Designing a minibinder against an acyl carrier protein

The target was an acyl carrier protein from Microbacteriaceae.

Target sequence: MKTIVPTSEHIASWIISRVAAYGEIDPGTFTVDTSLADLGFNSVYALTLCGDIEDAYDIDVDPTIIWDHPTIRGLASAVHEKIGHV

Starting binder sequence: SKKSREILVKILKDILKQMGADEKIPEVEEAEDPEELLELFEELIGDYLKDPKKKELRDKAYNRFKKLLFKD

Modelled complex:
């Protein structure tokens, strides 16, 4: 029996809230397609975000996931795949 | 693990470049002792993210860096 797995859209919304909190920026000023680098996120922010993802979704996430998926949309899809891969 | 250390070394170099402290890059490249890398990271985030409002961000990043250094 499957447990409820968050959708990629739910994960993206959660990541939006974390990004907005880290950067102290209004979530209405960027989209899921905005590059994290364009928001001023450096490797320190990537480490923190990666750790928050691991804690929230109980998965093992290599920091390279942020470089491989530099937008919130792509990152959320990658996280979703790690959680629900069957 | 050795792969995780290589990733963390790249992270340290990225931070140094962003801060304009490229002269310290050889120190990162020469440090293979995990404790040395951790001390360098702590110093960097303390010097360049000094904003008191960013304390939680710095603490989380430090703990994550440390976890990855000693992860199997």

All structures and binding effects described here were predicted by computation, and none was measured experimentally.

The first mutant made the changes I7V and R64F in the binder, and computed binding went up. R64, in helix 4, had touched the target's L47 and formed a salt bridge with its E54. Phenylalanine gave up that bridge but lay against a broader patch, comprising L47, C50, G51, E54 and P63. In helix 1, the smaller V7 kept the target's T64 and traded W67 for P63. Covering a largely nonpolar patch with a ring probably helped, although the changes were not tested apart. This mutant became the parent sequence, meaning the best design so far and the basis for the next comparison.

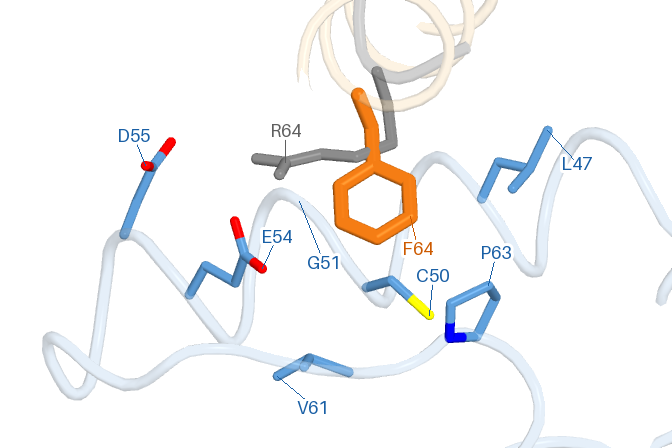
R64F is shown with the old side chain in gray, the new one in orange and target residues, including L47, C50, G51, E54 and P63, in blue. In every panel, a dashed line is a polar contact in that particular model; some don't hold up in repeat predictions, and the text doesn't count them.

With L68F alone, computed binding went up again. Leucine at this helix 4 position had reached only the target's P63, whereas phenylalanine also reached D62. Aromatic rings often sit well against proline, which may explain the gain. Elsewhere, the binder's Q18 picked up a hydrogen bond to the backbone of the target's S43. F68 joined the parent sequence.

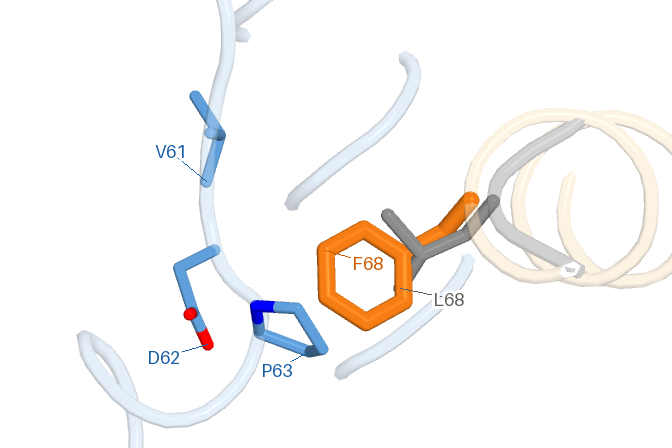
L68F is shown beside the target's V61, D62 and P63.

Combining A61F, F64M and K67R, all in helix 4, sent computed binding down. F61 added the target's V44 to alanine's contact with L47, and R67 added a salt bridge with D55 to lysine's with E54. M64, however, held only L47 and G51, letting go of C50, E54 and P63. That shrunken footprint was a plausible cause, as was crowding by the new ring at 61. None of the changes was kept.

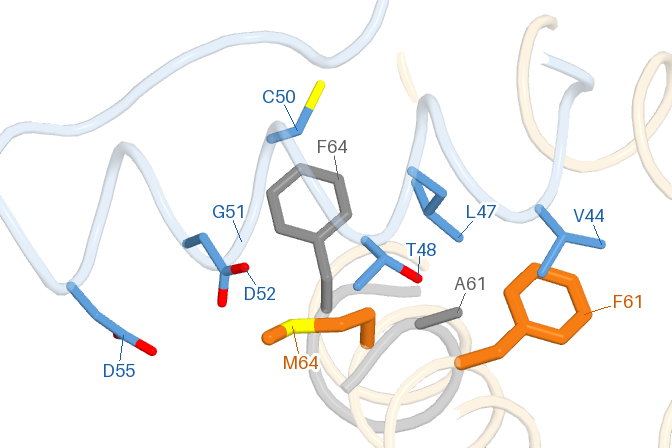
F64M and A61F are shown with target residues including V44, L47, C50 and G51.

The next mutant carried L57I, K67R and K71R, and its computed binding went up. I57, in helix 4, retained leucine's contacts with the target's Y22, Y45 and T48. R67 again bridged both E54 and D55, and in the binder's tail R71 paired with E54 and D60, where lysine had only grazed D60. Arginine's broad charged head can engage neighboring carboxylates together, so it seemed well suited to this acidic patch. All three changes entered the parent sequence.

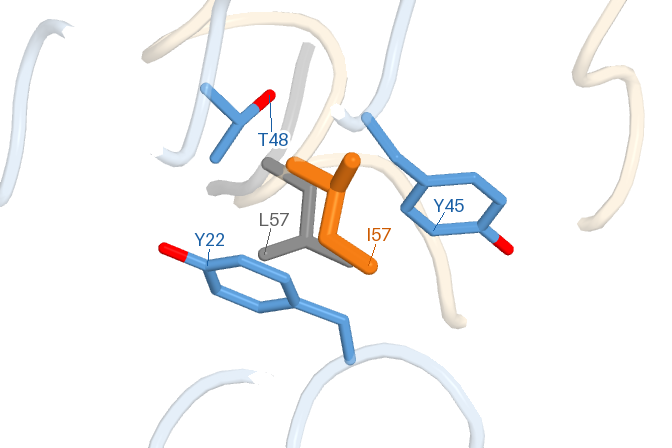
L57I is shown against the target's Y22, Y45 and T48.

K3Y, L8S and Q18E together changed helix 1, and computed binding went up. K3 had made no lasting contact, but tyrosine rested against the target's D62 and hydrogen-bonded to it. Q18 had by then been only brushing the target's N42 and S43; glutamate met both and hydrogen-bonded to the backbone and side chain of S43. A carboxylate is a good acceptor for such donors at the start of a target helix. Position 8 stayed off the interface, so Y3 and E18 were the likelier contributors. All three were carried forward.

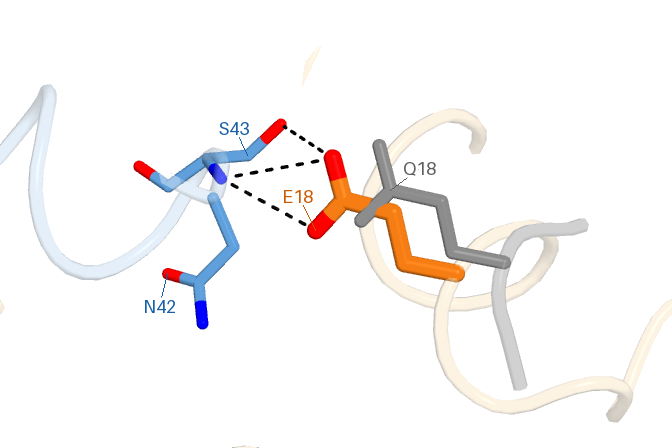
Q18E is shown next to the target's N42 and S43.

For E18K, I57M and R67K, computed binding went down. Lysine at 18 cannot accept hydrogen bonds, and it lost those to the target's S43. M57 no longer reached the target's Y22, while K67 kept E54 but exchanged D55 for D60. Any of these could have mattered, and the parent sequence was retained.

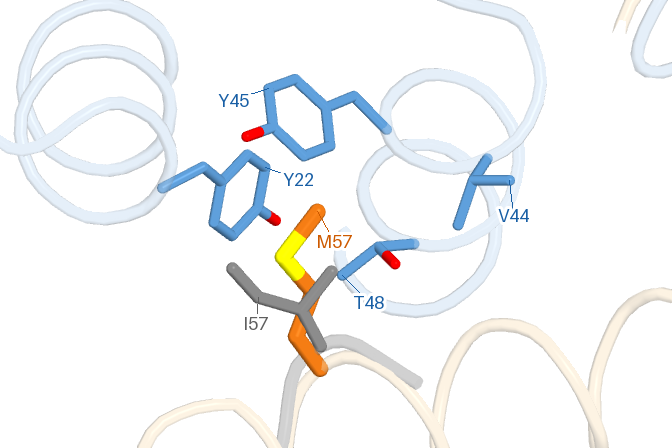
I57M is shown with the target's Y22, V44, Y45 and T48.

A mutant with E18Q, I57H and F68N followed, and computed binding went down sharply. Q18 preserved the hydrogen bonds to the target's S43, which cast more suspicion on the other changes. H57 gained the target's V44 and a further hydrogen bond to T48 but lost Y22. The small, polar N68 kept P63 and lost D62, and the binder's Y3 came away from D62 as well. Replacing nonpolar side chains with polar ones probably cost more than the new bond returned. The mutant was discarded.

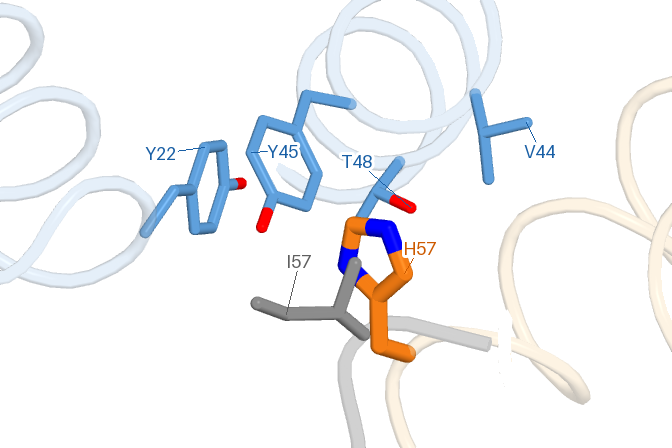
I57H is shown among the target's Y22, V44, Y45 and T48.

K10F, K53R and I57V left computed binding about level. F10 leaned on the target's W67 as lysine had, and R53 made no lasting contact where K53 had skimmed the target's E24. V57 preserved isoleucine's contacts, including the target's Y22, suggesting that a smaller branched side chain could serve there. The parent sequence stayed as it was.

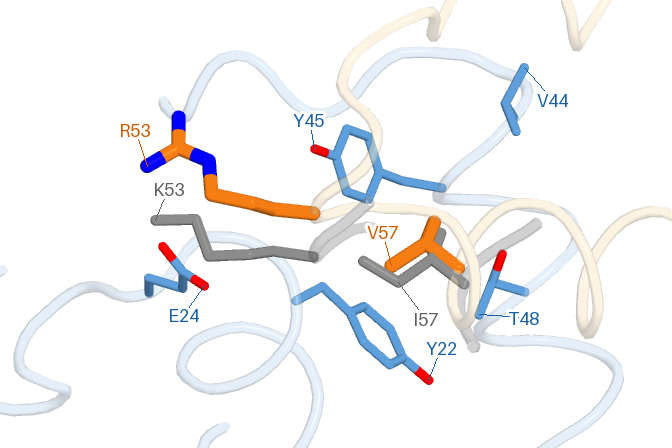
I57V and K53R are shown with target residues including Y22, E24, Y45 and T48.

When L44S, G46Q and D51G were introduced, computed binding went up. None of these positions, in helix 3 and the following loop, held a contact with the target before or after. Nearby, the binder's L49 gained the target's Y45, and its K54 switched from a hydrogen bond with the backbone of Y22 to one with Y45. The loop may have settled differently, but the contacts gave no clear explanation. This mutant became the parent sequence.

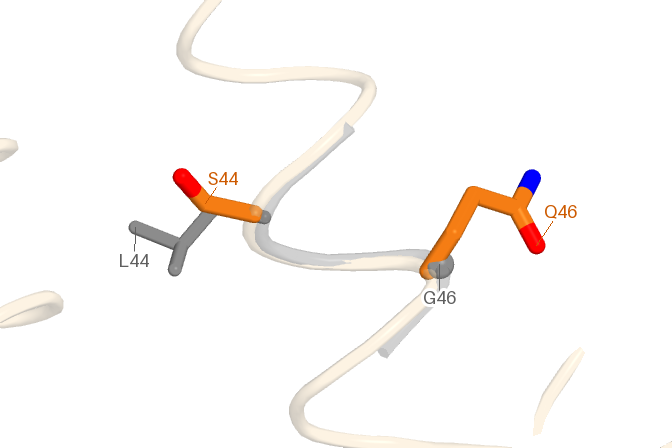
L44S and G46Q are shown, with no target residue close enough to be drawn.

E18N paired with R71L made computed binding go down steeply. Asparagine, shorter than glutamate or glutamine, apparently could not reach the target's S43. Leucine lost everything R71 had provided: the salt bridge to the target's E54, contact with D60 and a hydrogen bond to the backbone of V61. Polar anchors in separate parts of the interface thus vanished together, and neither change was kept.

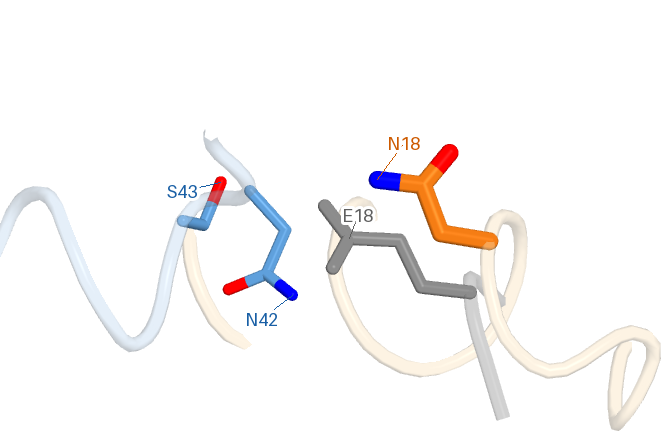
E18N is shown near the target's N42 and S43.

The changes Y3R, L49F and F65L came next, and computed binding went down by a large margin. R3 replaced tyrosine's hydrogen bond and close fit against the target's D62 with a salt bridge. F49 touched the target's V44 and Y45 as leucine had, but the binder's I45 and Y48 both lost V44, perhaps displaced by the ring. L65 gave up a faint contact with the target's L47. The blame could not be assigned, and the parent sequence stood.

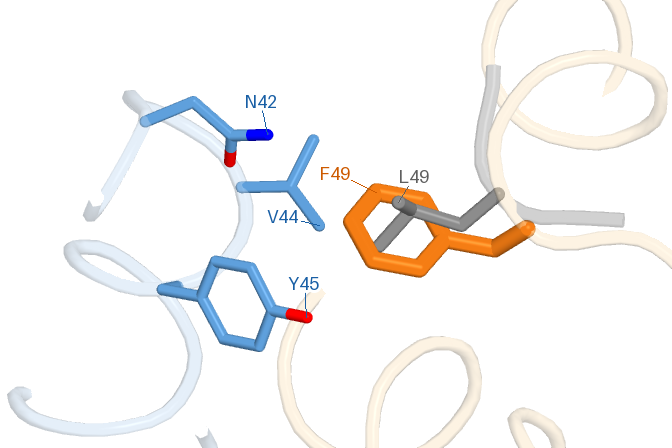
L49F is shown beside the target's N42, V44 and Y45.

After D14T and Y48A, computed binding was essentially unchanged. The binder's position 14 only brushed the target's S43 with either side chain. In helix 3, A48 lacked tyrosine's contacts with the target's N42 and V44, though its backbone hydrogen-bonded to N42. Neither original side chain therefore seemed essential, but the changes were not adopted.

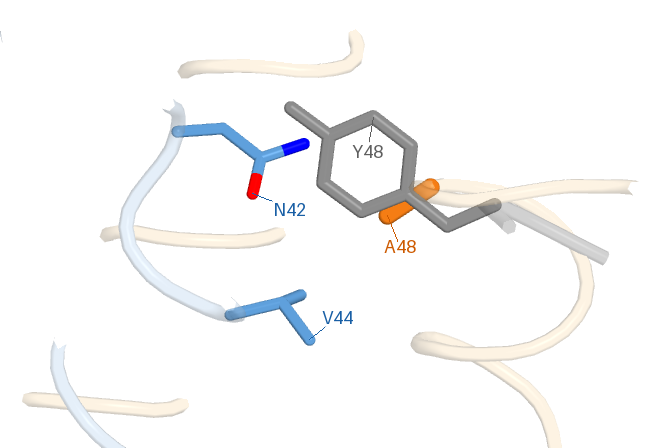
Y48A is shown with the target's N42 and V44.

With V7F, I45Y and R67E, computed binding went down heavily. F7 extended valine's contact with the target's T64 to P63 and W67, while tyrosine at binder position 45 loosened isoleucine's hold on the target's V44. E67 replaced arginine's salt bridges to E54 and D55 with a negative charge near the target's E54 and D60. Repulsion from this acidic patch was the most evident liability, although it was not isolated. The mutant was dropped.

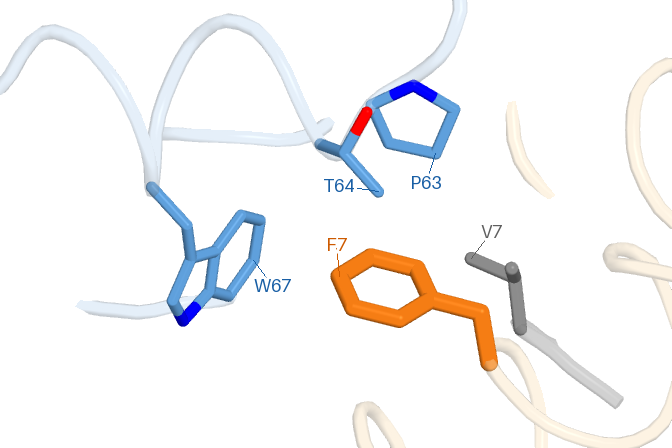
V7F is shown against the target's P63, T64 and W67.

Helix 4 then received K54D, K60M and F68M, and computed binding went down markedly. The binder's D54 lost lysine's hydrogen bond to the target's Y45. M60 still lay against T48 and D52 but could not form the salt bridge with D52, and relief from the nearby positive charge of the target's R18 evidently did not rescue the mutant. M68, like N68 earlier, lost the target's D62, and the binder's Y3 again lost it too, hinting that the ring at 68 supported both contacts. The parent sequence was kept.

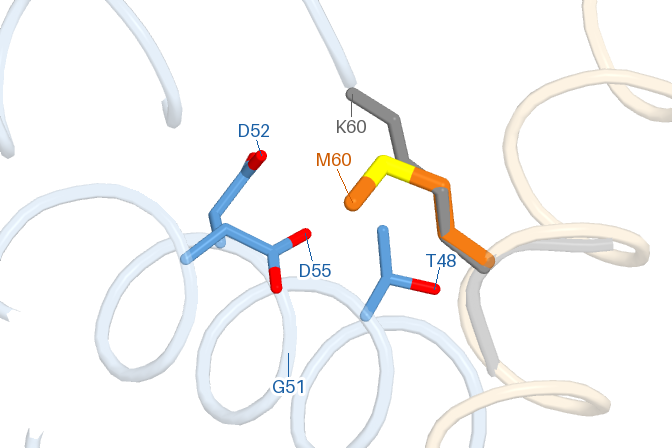
K60M is shown with the target's T48, G51, D52 and D55.

I11W, I57T and K60Y were tried together, and computed binding went far down. Tryptophan in helix 1 added the target's S43 and A46 to isoleucine's L47, P63 and W67, but such bulk may have strained the fit. The polar T57 lost the target's Y22, and Y60 kept T48 while losing D52. Wider contact at one position did not ensure a better design, and none of these changes was retained.

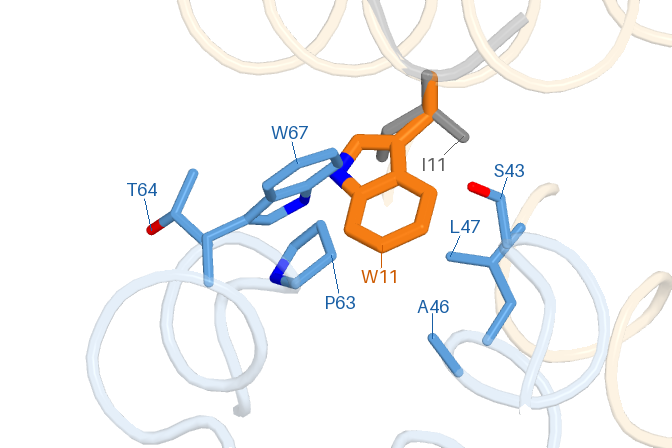
I11W is shown among target residues including S43, A46, L47, P63 and W67.

In the mutant bearing I11S and F41L, computed binding went down strongly. L41, in helix 3, still touched the target's L47 as phenylalanine had. Serine at 11 abandoned L47 and W67 and only skimmed P63 and T64, while the binder's Y3 lost the target's D62. A small polar residue probably left this hydrophobic surface poorly covered. The parent sequence remained in place.

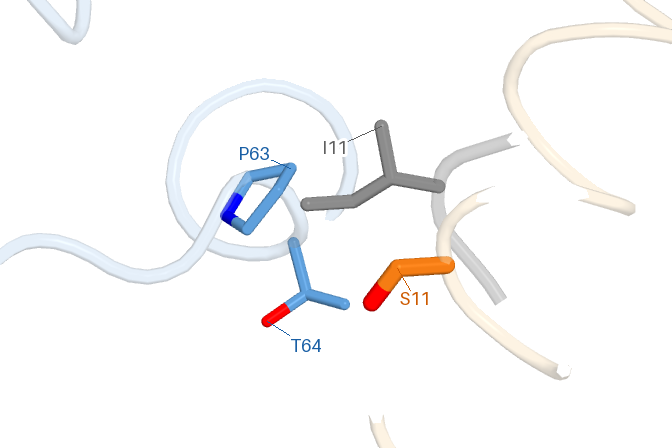
I11S is shown near the target's P63 and T64, with the old binder laid onto the new pose.

K54I on its own made computed binding go down. Isoleucine could not reproduce lysine's hydrogen bond to the target's Y45 and found no other partner, and the binder's I45 also slipped off the target's V44. Together with the aspartate tried earlier, this suggested a preference for a long hydrogen-bond donor at the start of helix 4. K54 was retained.

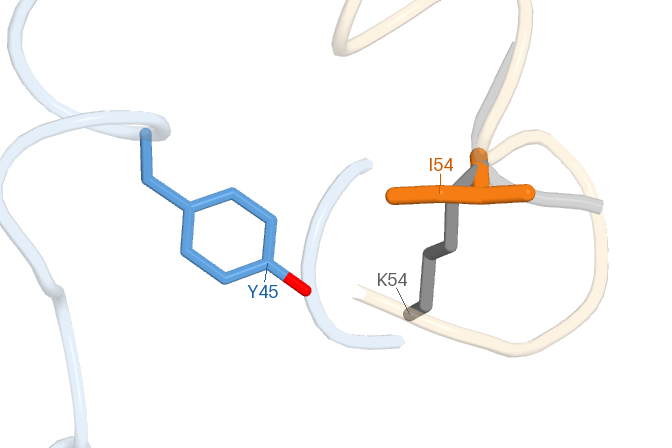
K54I is shown beside the target's Y45.

The single change A61S had no clear effect on computed binding. Alanine had lightly touched the target's V44, L47 and T48. Serine settled against V44, while the binder's L49 lost the target's Y45 and its I57 lost side-chain contact with T48. Either small residue seemed acceptable, and the parent sequence kept alanine.

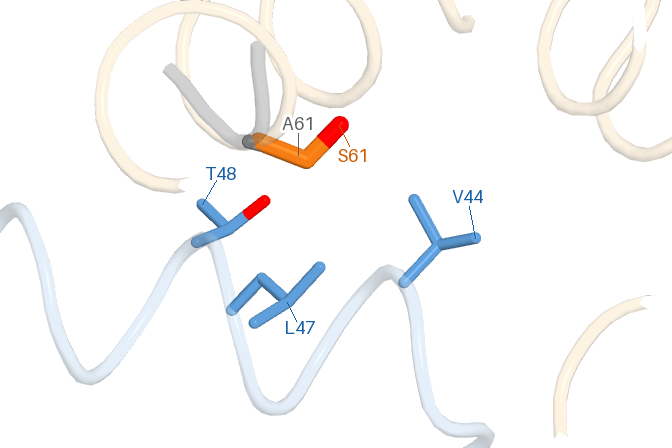
A61S is shown with the target's V44, L47 and T48.

R71N was also tested alone, and computed binding went down. The short, neutral asparagine kept none of arginine's interactions with the target's E54, D60 and V61, supporting a real role for this tail residue in the model. The fall was smaller than for E18N with R71L, which suggested that E18N had carried a cost of its own, although leucine and asparagine need not be equivalent at 71. The change was not kept.

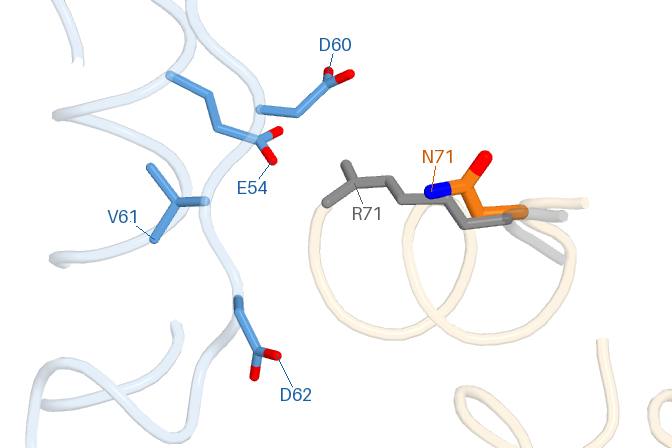
R71N is shown near the target's E54, D60, V61 and D62.

The best design overall was the parent sequence established by L44S, G46Q and D51G, which also carried K3Y, I7V, L8S, Q18E, L57I, R64F, K67R, L68F and K71R. Its computed binding was far above that of the starting binder, and its interface was predicted with confidence.

Final binder sequence: SKYSREVSVKILKDILKEMGADEKIPEVEEAEDPEELLELFEESIQDYLKGPKKKEIRDKAYNFFKRFLFRD

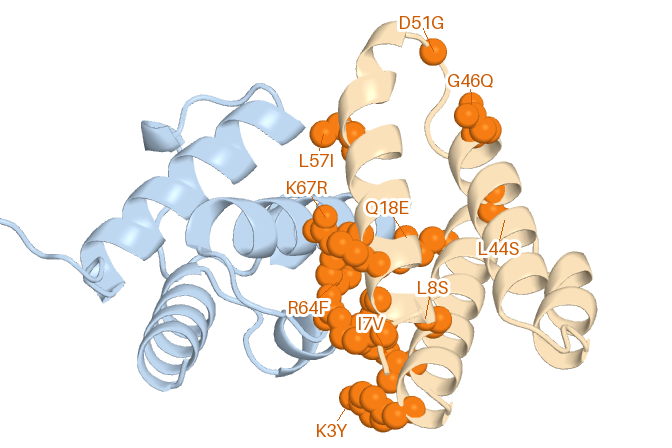
The whole final complex is shown with the target in pale blue, the binder in pale orange and side chains that differ from the start as orange spheres.

The predictions favored a hydrophobic center with polar anchors around it. In the center, they favored aromatic rings at binder position 64, over the target's L47, C50, G51 and P63, and at 68, against D62 and P63. Medium-sized nonpolar residues suited binder position 11, facing the target's L47, P63 and W67, and positions 45 and 49, facing V44. A branched aliphatic residue at 57 reached the target's Y22, Y45 and T48, and position 61 did well with a small side chain.

Around that center, the predictions favored arginines at binder positions 67 and 71 for the target's acidic E54, D55 and D60, and lysines at 60 for D52 and at 54 for Y45. They also favored a long hydrogen-bond acceptor such as glutamate at 18 for the target's S43, and tyrosine at 3 for D62. They argued against negative charge facing the acidic patch, shortening or neutralizing the basic anchors, polar residues at 11, 57 or 68, and added bulk at 11, 45, 49 or 61. Only the preferences at 54, 68 and 71, and the tolerance at 61, rested on single changes; the rest were inferred from mutants that changed several positions at once.